Mutating a minibinder against a barstar domain protein

The target is a barstar (barnase inhibitor) domain-containing protein from Nitrobacteraceae, and the sequence used may be just one domain of it.

Target sequence: MRLRRWGRAEARPTEEADRIAMRTIELDASNWRTPPDFVSALKAALGAPEWHGSNVVAFVDSMVAGGINALKPPYVIKVVNATKLAPEVIDLIRAVSSAVERTRVRRLARTGEDVAVSLAIGN

Starting minibinder, 86 residues: VEYYYDLFDDFYERGLSDAEVAEVPIEAFEEQLPEPSEAQRRALDEIKRLKDPAEKARMAERLVIQAGVAPEVLERVAERVRRRKQ

Predicted complex (target, then binder):
Amino acid sequence: MRLRRWGRAEARPTEEADRIAMRTIELDASNWRTPPDFVSALKAALGAPEWHGSNVVAFVDSMVAGGINALKPPYVIKVVNATKLAPEVIDLIRAVSSAVERTRVRRLARTGEDVAVSLAIGN
Amino acid sequence: VEYYYDLFDDFYERGLSDAEVAEVPIEAFEEQLPEPSEAQRRALDEIKRLKDPAEKARMAERLVIQAGVAPEVLERVAERVRRRKQ
Repeated sequence: MRLRRWGRAEARPTEEADRIAMRTIELDASNWRTPPDFVSALKAALGAPEWHGSNVVAFVDSMVAGGINALKPPYVIKVVNATKLAPEVIDLIRAVSSAVERTRVRRLARTGEDVAVSLAIGN
Repeated sequence: VEYYYDLFDDFYERGLSDAEVAEVPIEAFEEQLPEPSEAQRRALDEIKRLKDPAEKARMAERLVIQAGVAPEVLERVAERVRRRKQ
């Protein structure tokens, strides 16, 4: 069922459908041992600048406020093969994921604009 | 590890508005990075070459945020600049 806008149908080529679709980017965690392994992989997936910070606030800023990473919304970053991750790595992934989600919700409530970005641990 | 868990959950609620950032000269943001890394130095050089003063100020703020400078420090910087212009 197409529940899109009633507005103008400008064009219906495959390219239009691609602009609507949520991108999923998978990060393979099977060889990650420490928090820097996660941080480095996330920066690479985002196309982050070399001056990008490594803390939770840095990722919230670049993902939700946007404008400095090559990867543009909408996207979902999904960490896969995570069954053997050390607790400290899992905790950091969850901290970033939670902080991004909270900031997204607060921004939507304050401005009416949702920035469709997320980070999750997959199956 | 401290550099991973510097959690500012209220960052966007306590951050500077675009108008407040635009009033801050880049030198005031640069002073927040007394020992910049090589990557941060290169970013500063690129930012200084931007022609639009508002864009320059916004990018300088972004660099300082990415460097881990606390939001209350940036609020104090902006407040000092406003006082000088009154």

The site on the target spans the loop from Glu50 to Asn55, the helix and loop from Val56 to Ile68, and a helical face running from Leu92 toward Arg102 and Arg106. Nothing here is measured: every structure and effect on binding is a computed prediction. Each mutant is compared with the parent sequence, meaning the best design so far. Mutated residues always belong to the binder, and the partners they touch belong to the target.

Mutant 1 combines Q40D and R62L. Gln40 grazes Trp51, while Arg62 forms a salt bridge with Asp61 and hydrogen bonds to the backbone of Asp61 and Gly66. The likely effect is that binding gets much weaker. The binder can no longer be placed reliably. Leucine cannot pair with Asp61, a plausible cause, though Q40D may contribute.

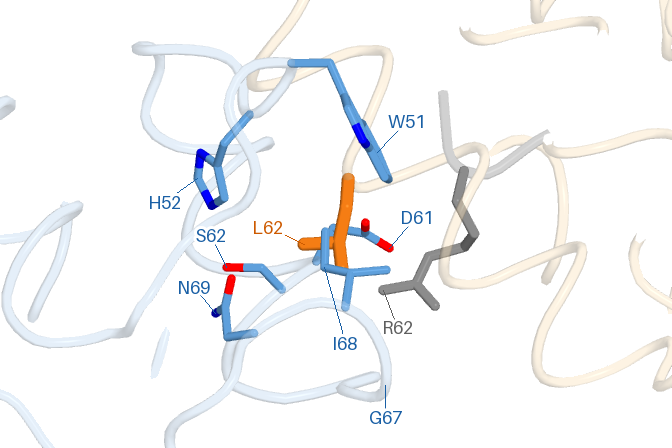
R62L near target Trp51, Asp61 and Ile68, overlaid on the parent's pose, with the old side chain gray, the new one orange and target residues blue. In every panel, a dashed line is a polar contact in that particular model; the discussion ignores those that don't recur across predictions.

Mutant 2 carries D10Q, Y12H and R62K. Asp10 pairs with Arg106, Tyr12 rests against Val60 and Thr103, and Arg62 holds Asp61. Note on this set: it sharply weakens predicted affinity. Lys62 keeps the salt bridge, but Gln10 and His12 lose their partners and the binder moves. A positive charge at 62 is apparently not enough when those loop contacts go.

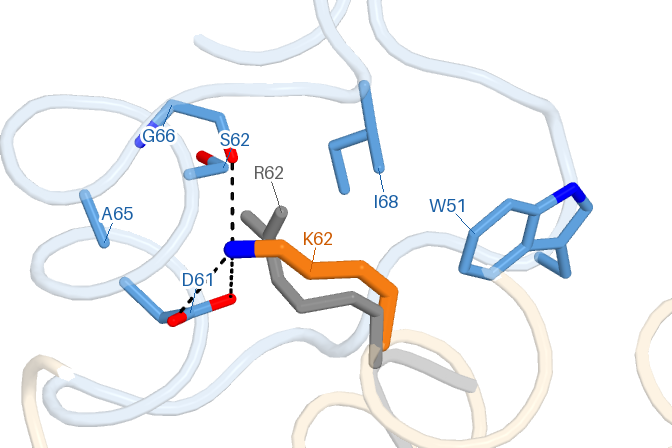
R62K with target Trp51, Asp61, Gly66 and Ile68.

Mutant 3 has L7S and I65A. Leu7 has no lasting partner, and Ile65 leans on Asp61. The pair likely disfavors complex formation, and strongly. Neither new residue holds the target, and the binder shifts. Alanine is probably too short to reach, and losing Leu7 could also unsettle the binder's own loop.

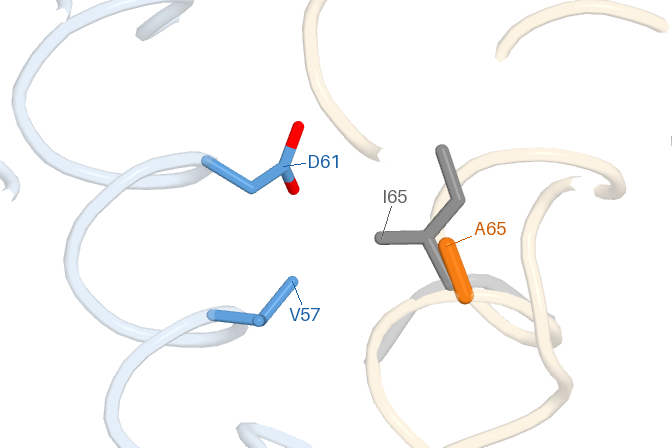
I65A with target Val57 and Asp61.

Mutant 4 brings Y4W, Y12H and Q66G. Tyr4 touches Leu92, and Tyr12 touches Val60 and Thr103. Gln66 sits among Trp51, His52, Ala58 and Ile68, with hydrogen bonds that include His52 and Asp61. These mutations compromise predicted affinity. In a displaced binder, Trp4 and His12 find no partner, and Gly66 keeps only a backbone hydrogen bond to Gly53. Emptying that pocket is probably part of the cost.

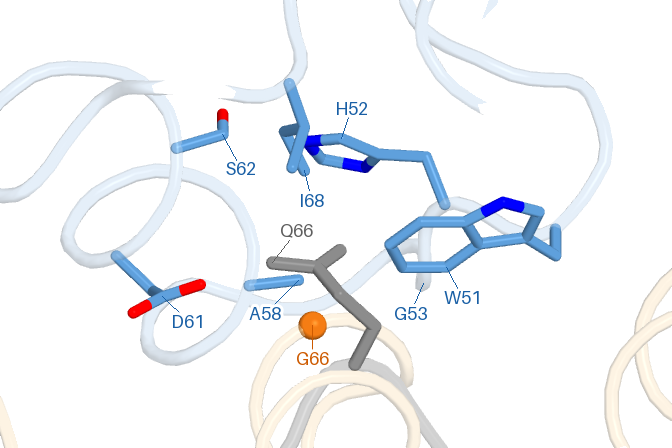
Q66G with target Trp51, His52, Gly53, Ala58 and Ile68.

Mutant 5 has Y3M, F11S and R58F. Of the old residues, only Phe11 engages the target, at Val57. With these, the binder is predicted to grip the target better. Phe58 lies against Gly67, while Met3 brushes Asn55 and Ser11 brushes Arg106. Binder Tyr4 gains contact with Ser54, and binder Asp6 a hydrogen bond to Asn55. An aromatic ring can lie close over glycine, and serine may suit the arginine-rich face, but the credit cannot be divided. All three mutations enter the parent sequence.

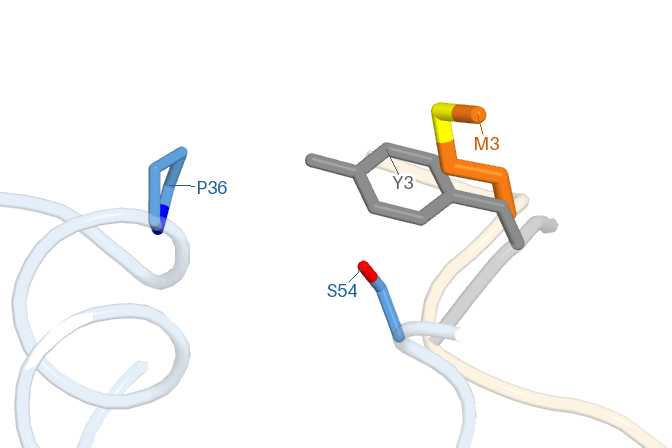
Y3M near target Pro36 and Ser54.

Mutant 6 carries E2D, E13D and A54E. Glu13 touches Thr103, while Glu2 and Ala54 have no regular partners. Relative to the parent sequence, it probably binds about the same. Asp13 pairs with Arg110, Glu54 grazes Arg2, and Asp2 stays free. The new salt bridge may merely offset the lost Thr103 contact, and the mutations are not kept.

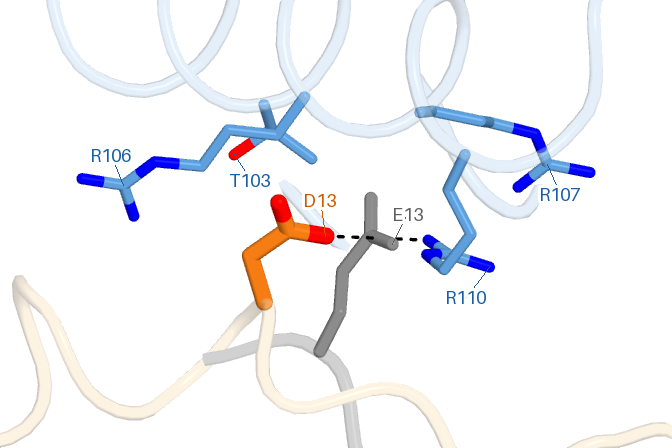
E13D with target Thr103, Arg106, Arg107 and Arg110.

Mutant 7 pairs E2D with Q66M. Glu2 is free, and Gln66 hydrogen bonds within the pocket beside Trp51. The likely effect is that binding gets stronger. Met66 gives up those bonds but fits against Trp51, His52, Gly53, Ala58, Asp61, Ser62 and Ile68. Binder Asp9 also gains a salt bridge to Arg106. A flexible, nonpolar side chain plausibly suits this partly hydrophobic pocket. Asp2 touches nothing, which points toward Met66 without isolating it. Both join the parent sequence.

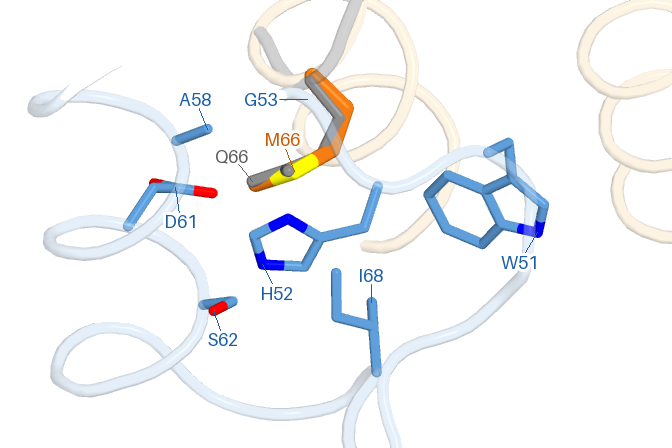
Q66M with target Trp51, His52, Ala58, Asp61 and Ile68.

Mutant 8 has M3E, E13D and M66Q. Met3 brushes Asn55 and Met66 fills its pocket. Glu13 now lies along Thr103 and Arg106 and forms salt bridges with Arg107 and Arg110. Note on this set: it weakens predicted affinity. Glu3 still brushes Asn55 and Gln66 recovers hydrogen bonds, but Asp13 keeps only Arg110, and binder Asp9 loses Arg106. The shorter acid probably cannot span the arginine cluster as glutamate does in this parent.

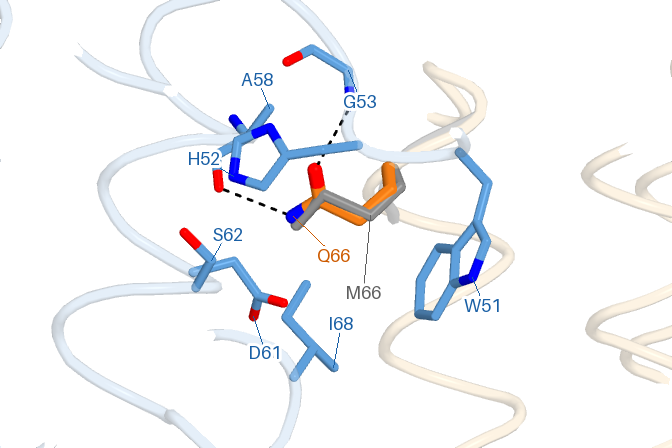
M66Q with target Trp51, His52, Gly53 and Ala58.

Mutant 9 combines E13D, D45N and M66Q. Glu13 holds the arginines, Met66 occupies the pocket, and Asp45 has no partner. This combination likely disfavors complex formation. Asp13 touches Arg106 without any salt bridge, Gln66 bonds to His52, and Asn45 stays free. Binder Asp6 also lets go of Val57, so a loosened loop may explain the decline.

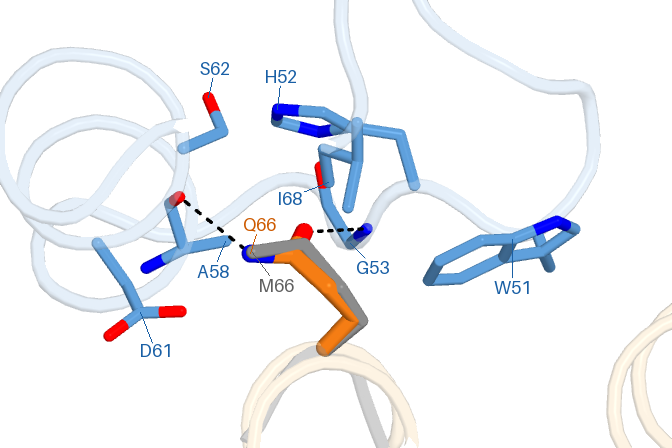
M66Q with target Trp51, His52, Ala58 and Ile68.

Mutant 10 has A54E and M66Q, changing an alanine with no target contact and the methionine beside Trp51. The mutations largely spare predicted affinity, and the parent sequence stays. Glu54 touches nothing, while Gln66 hydrogen bonds to His52 and the backbone of Gly53 and Ala58. Methionine's advantage therefore looks modest or dependent on context, which casts more suspicion on E13D in mutants 8 and 9.

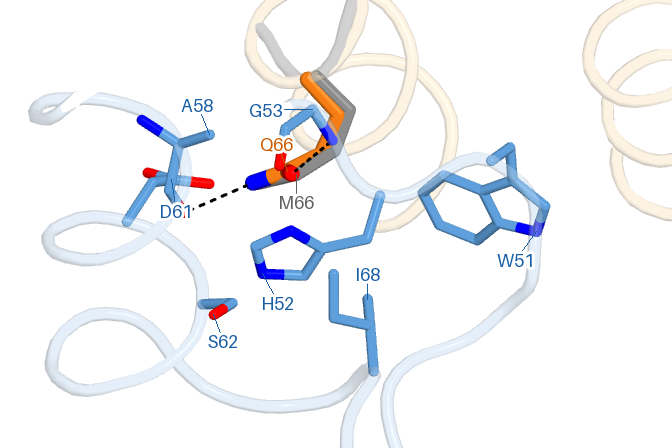
M66Q among target His52, Gly53, Ala58 and Ser62.

Mutant 11 carries S11M, E13D and M66Q. In the parent, Ser11 hydrogen bonds to Arg102 and Arg106 and touches Thr103, with Glu13 on the arginines and Met66 in the pocket. With these mutations, the binder is predicted to grip the target far worse. Asp13 pairs with Arg106 and Gln66 stays seated, but Met11 makes no lasting contact. The binder shifts, and its Tyr4 leaves Pro35, Pro36 and Val39. Losing the serine hydroxyl may unmoor the loop.

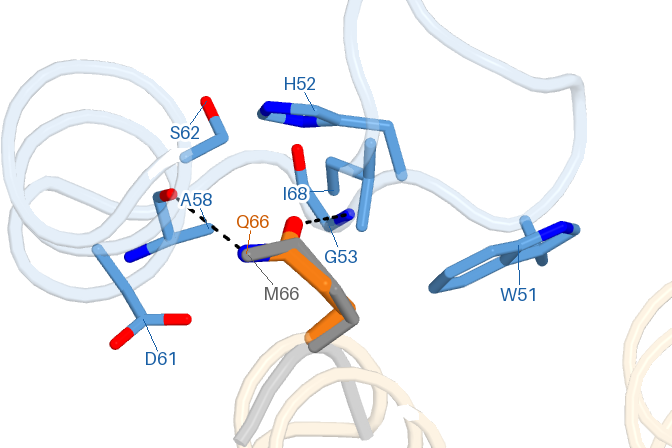
M66Q beside target Trp51, His52, Asp61 and Ile68.

Mutant 12 has S11M, M66Q and A67Q. Ser11 bonds to Arg102 and Arg106, Met66 lies by Trp51, and Ala67 is free. Relative to the parent sequence, it probably binds much worse. Gln66 remains in the pocket, Met11 and Gln67 have no partners, and binder Tyr4 again slips. Since Glu13 is unchanged here and mutant 10 tolerates M66Q, S11M is the likeliest cause.

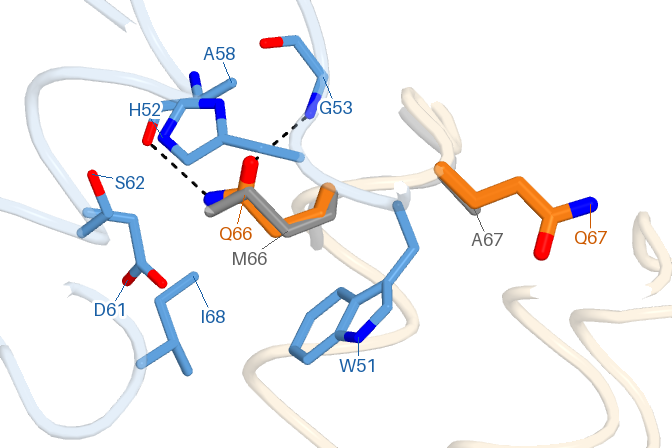
M66Q and A67Q near target Trp51, His52, Ala58 and Ile68.

Mutant 13 brings Y4L, E13S and A43M. Tyr4 nestles among Pro35, Pro36, Val39, Ser54 and Leu92, Glu13 pairs with Arg107 and Arg110, and Ala43 meets Trp51. The likely effect is that binding gets far weaker. No dependable arrangement of the complex emerges. Losing an aromatic ring, losing a charge and crowding Trp51 could each contribute.

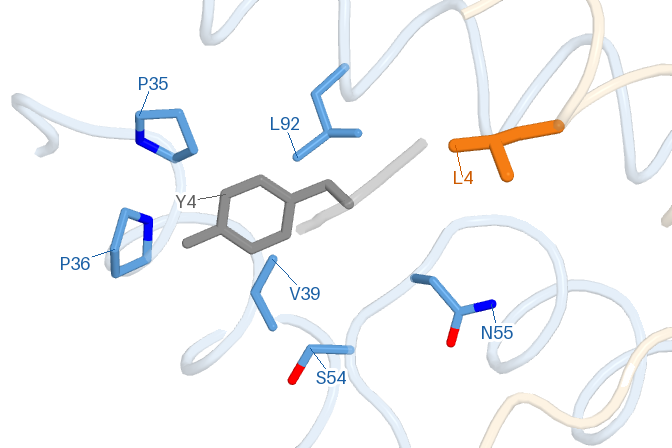
Y4L, overlaid on the parent's pose, with target Pro35, Pro36, Val39 and Leu92.

Mutant 14 combines D6V, R42D and M66R. Asp6 hydrogen bonds to Asn55 and the Val57 backbone, Arg42 pairs with Glu50, and Met66 fills the pocket. Note on this set: it severely weakens predicted affinity. The binder's placement becomes uncertain, so contacts cannot apportion the loss. Valine lacks a hydrogen-bonding side chain, Asp42 would likely repel Glu50, and arginine may fit the pocket poorly.

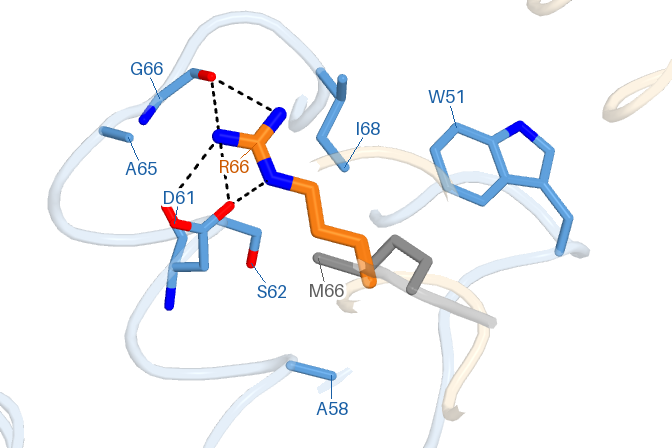
M66R with target Trp51, Asp61, Ser62 and Ile68.

Mutant 15 has E13D, A43L and M66K. Glu13 spans the arginines, while Ala43 and Met66 both touch Trp51. The trio likely disfavors complex formation by a wide margin. The binder docks differently, with Asp13 paired to Arg106, Leu43 on Trp51, and Lys66 bridging to Asp61 but away from His52 and Ala58. The new salt bridges apparently do not compensate for the altered fit.

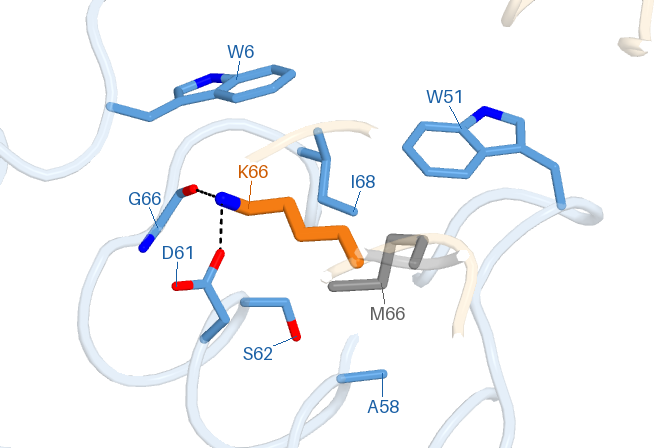
M66K with target Trp6, Trp51, Asp61 and Ile68.

Mutant 16 carries D6T, D9K and E13Q. Asp6 bonds to Asn55, Asp9 pairs with Arg106, and Glu13 with Arg107 and Arg110. These mutations badly compromise predicted affinity. The binder slides, leaving Thr6 grazing Arg110 and both Lys9 and Gln13 unpartnered. Removing acids and adding a lysine probably undoes the attraction to this positive face.

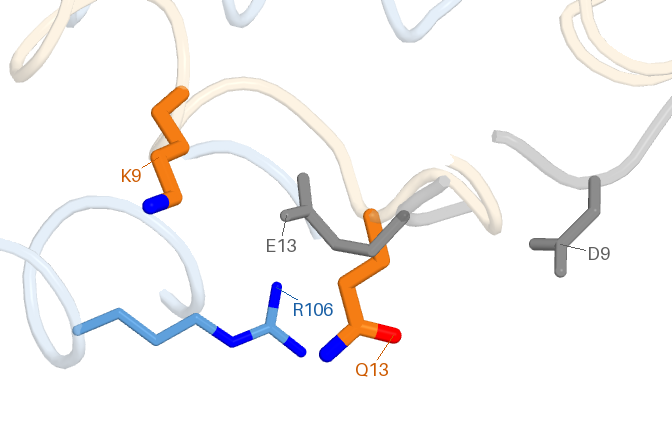
E13Q and D9K near target Arg106, with the parent binder overlaid on the new pose.

The best design overall is mutant 7, carrying E2D, Y3M, F11S, R58F and Q66M. It is predicted to bind far better than the starting design, with a confidently modelled interface.

Final sequence: VDMYYDLFDDSYERGLSDAEVAEVPIEAFEEQLPEPSEAQRRALDEIKRLKDPAEKAFMAERLVIMAGVAPEVLERVAERVRRRKQ

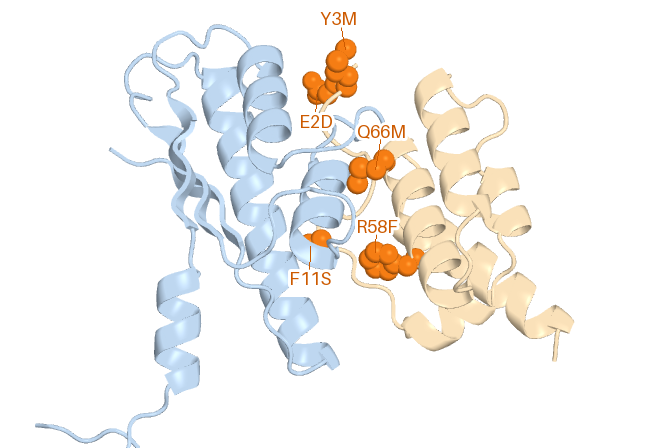
The final complex, with the target pale blue, the binder pale orange and side chains that differ from the start as orange spheres.

The predictions favor a binder that holds this target with both a loop and a helical surface, although the mutations come in groups and single-position preferences remain inferences. In the binder's loop, they favor Tyr4 against the target's Pro35, Pro36, Val39 and Leu92, and Asp6 bonded to Asn55. Facing the target's Arg102, Arg106, Arg107 and Arg110, they favor acids at 9 and 10, a small polar serine at 11 and the reach of glutamate at 13.

On the binder's helices, they favor an uncharged methionine or glutamine at 66 in the pocket beside the target's Trp51, with Ala43, Met59 and Leu63 around that ring. Binder Arg42 and Arg62 meet the target's Glu50 and Asp61, Ile65 also leans on Asp61, and Phe58 covers Gly66 and Gly67. The changes to avoid, going by the predictions, are methionine at 11, glycine or a positive charge at 66, bulk at 43, replacing Tyr4, and neutralizing or reversing the paired charges.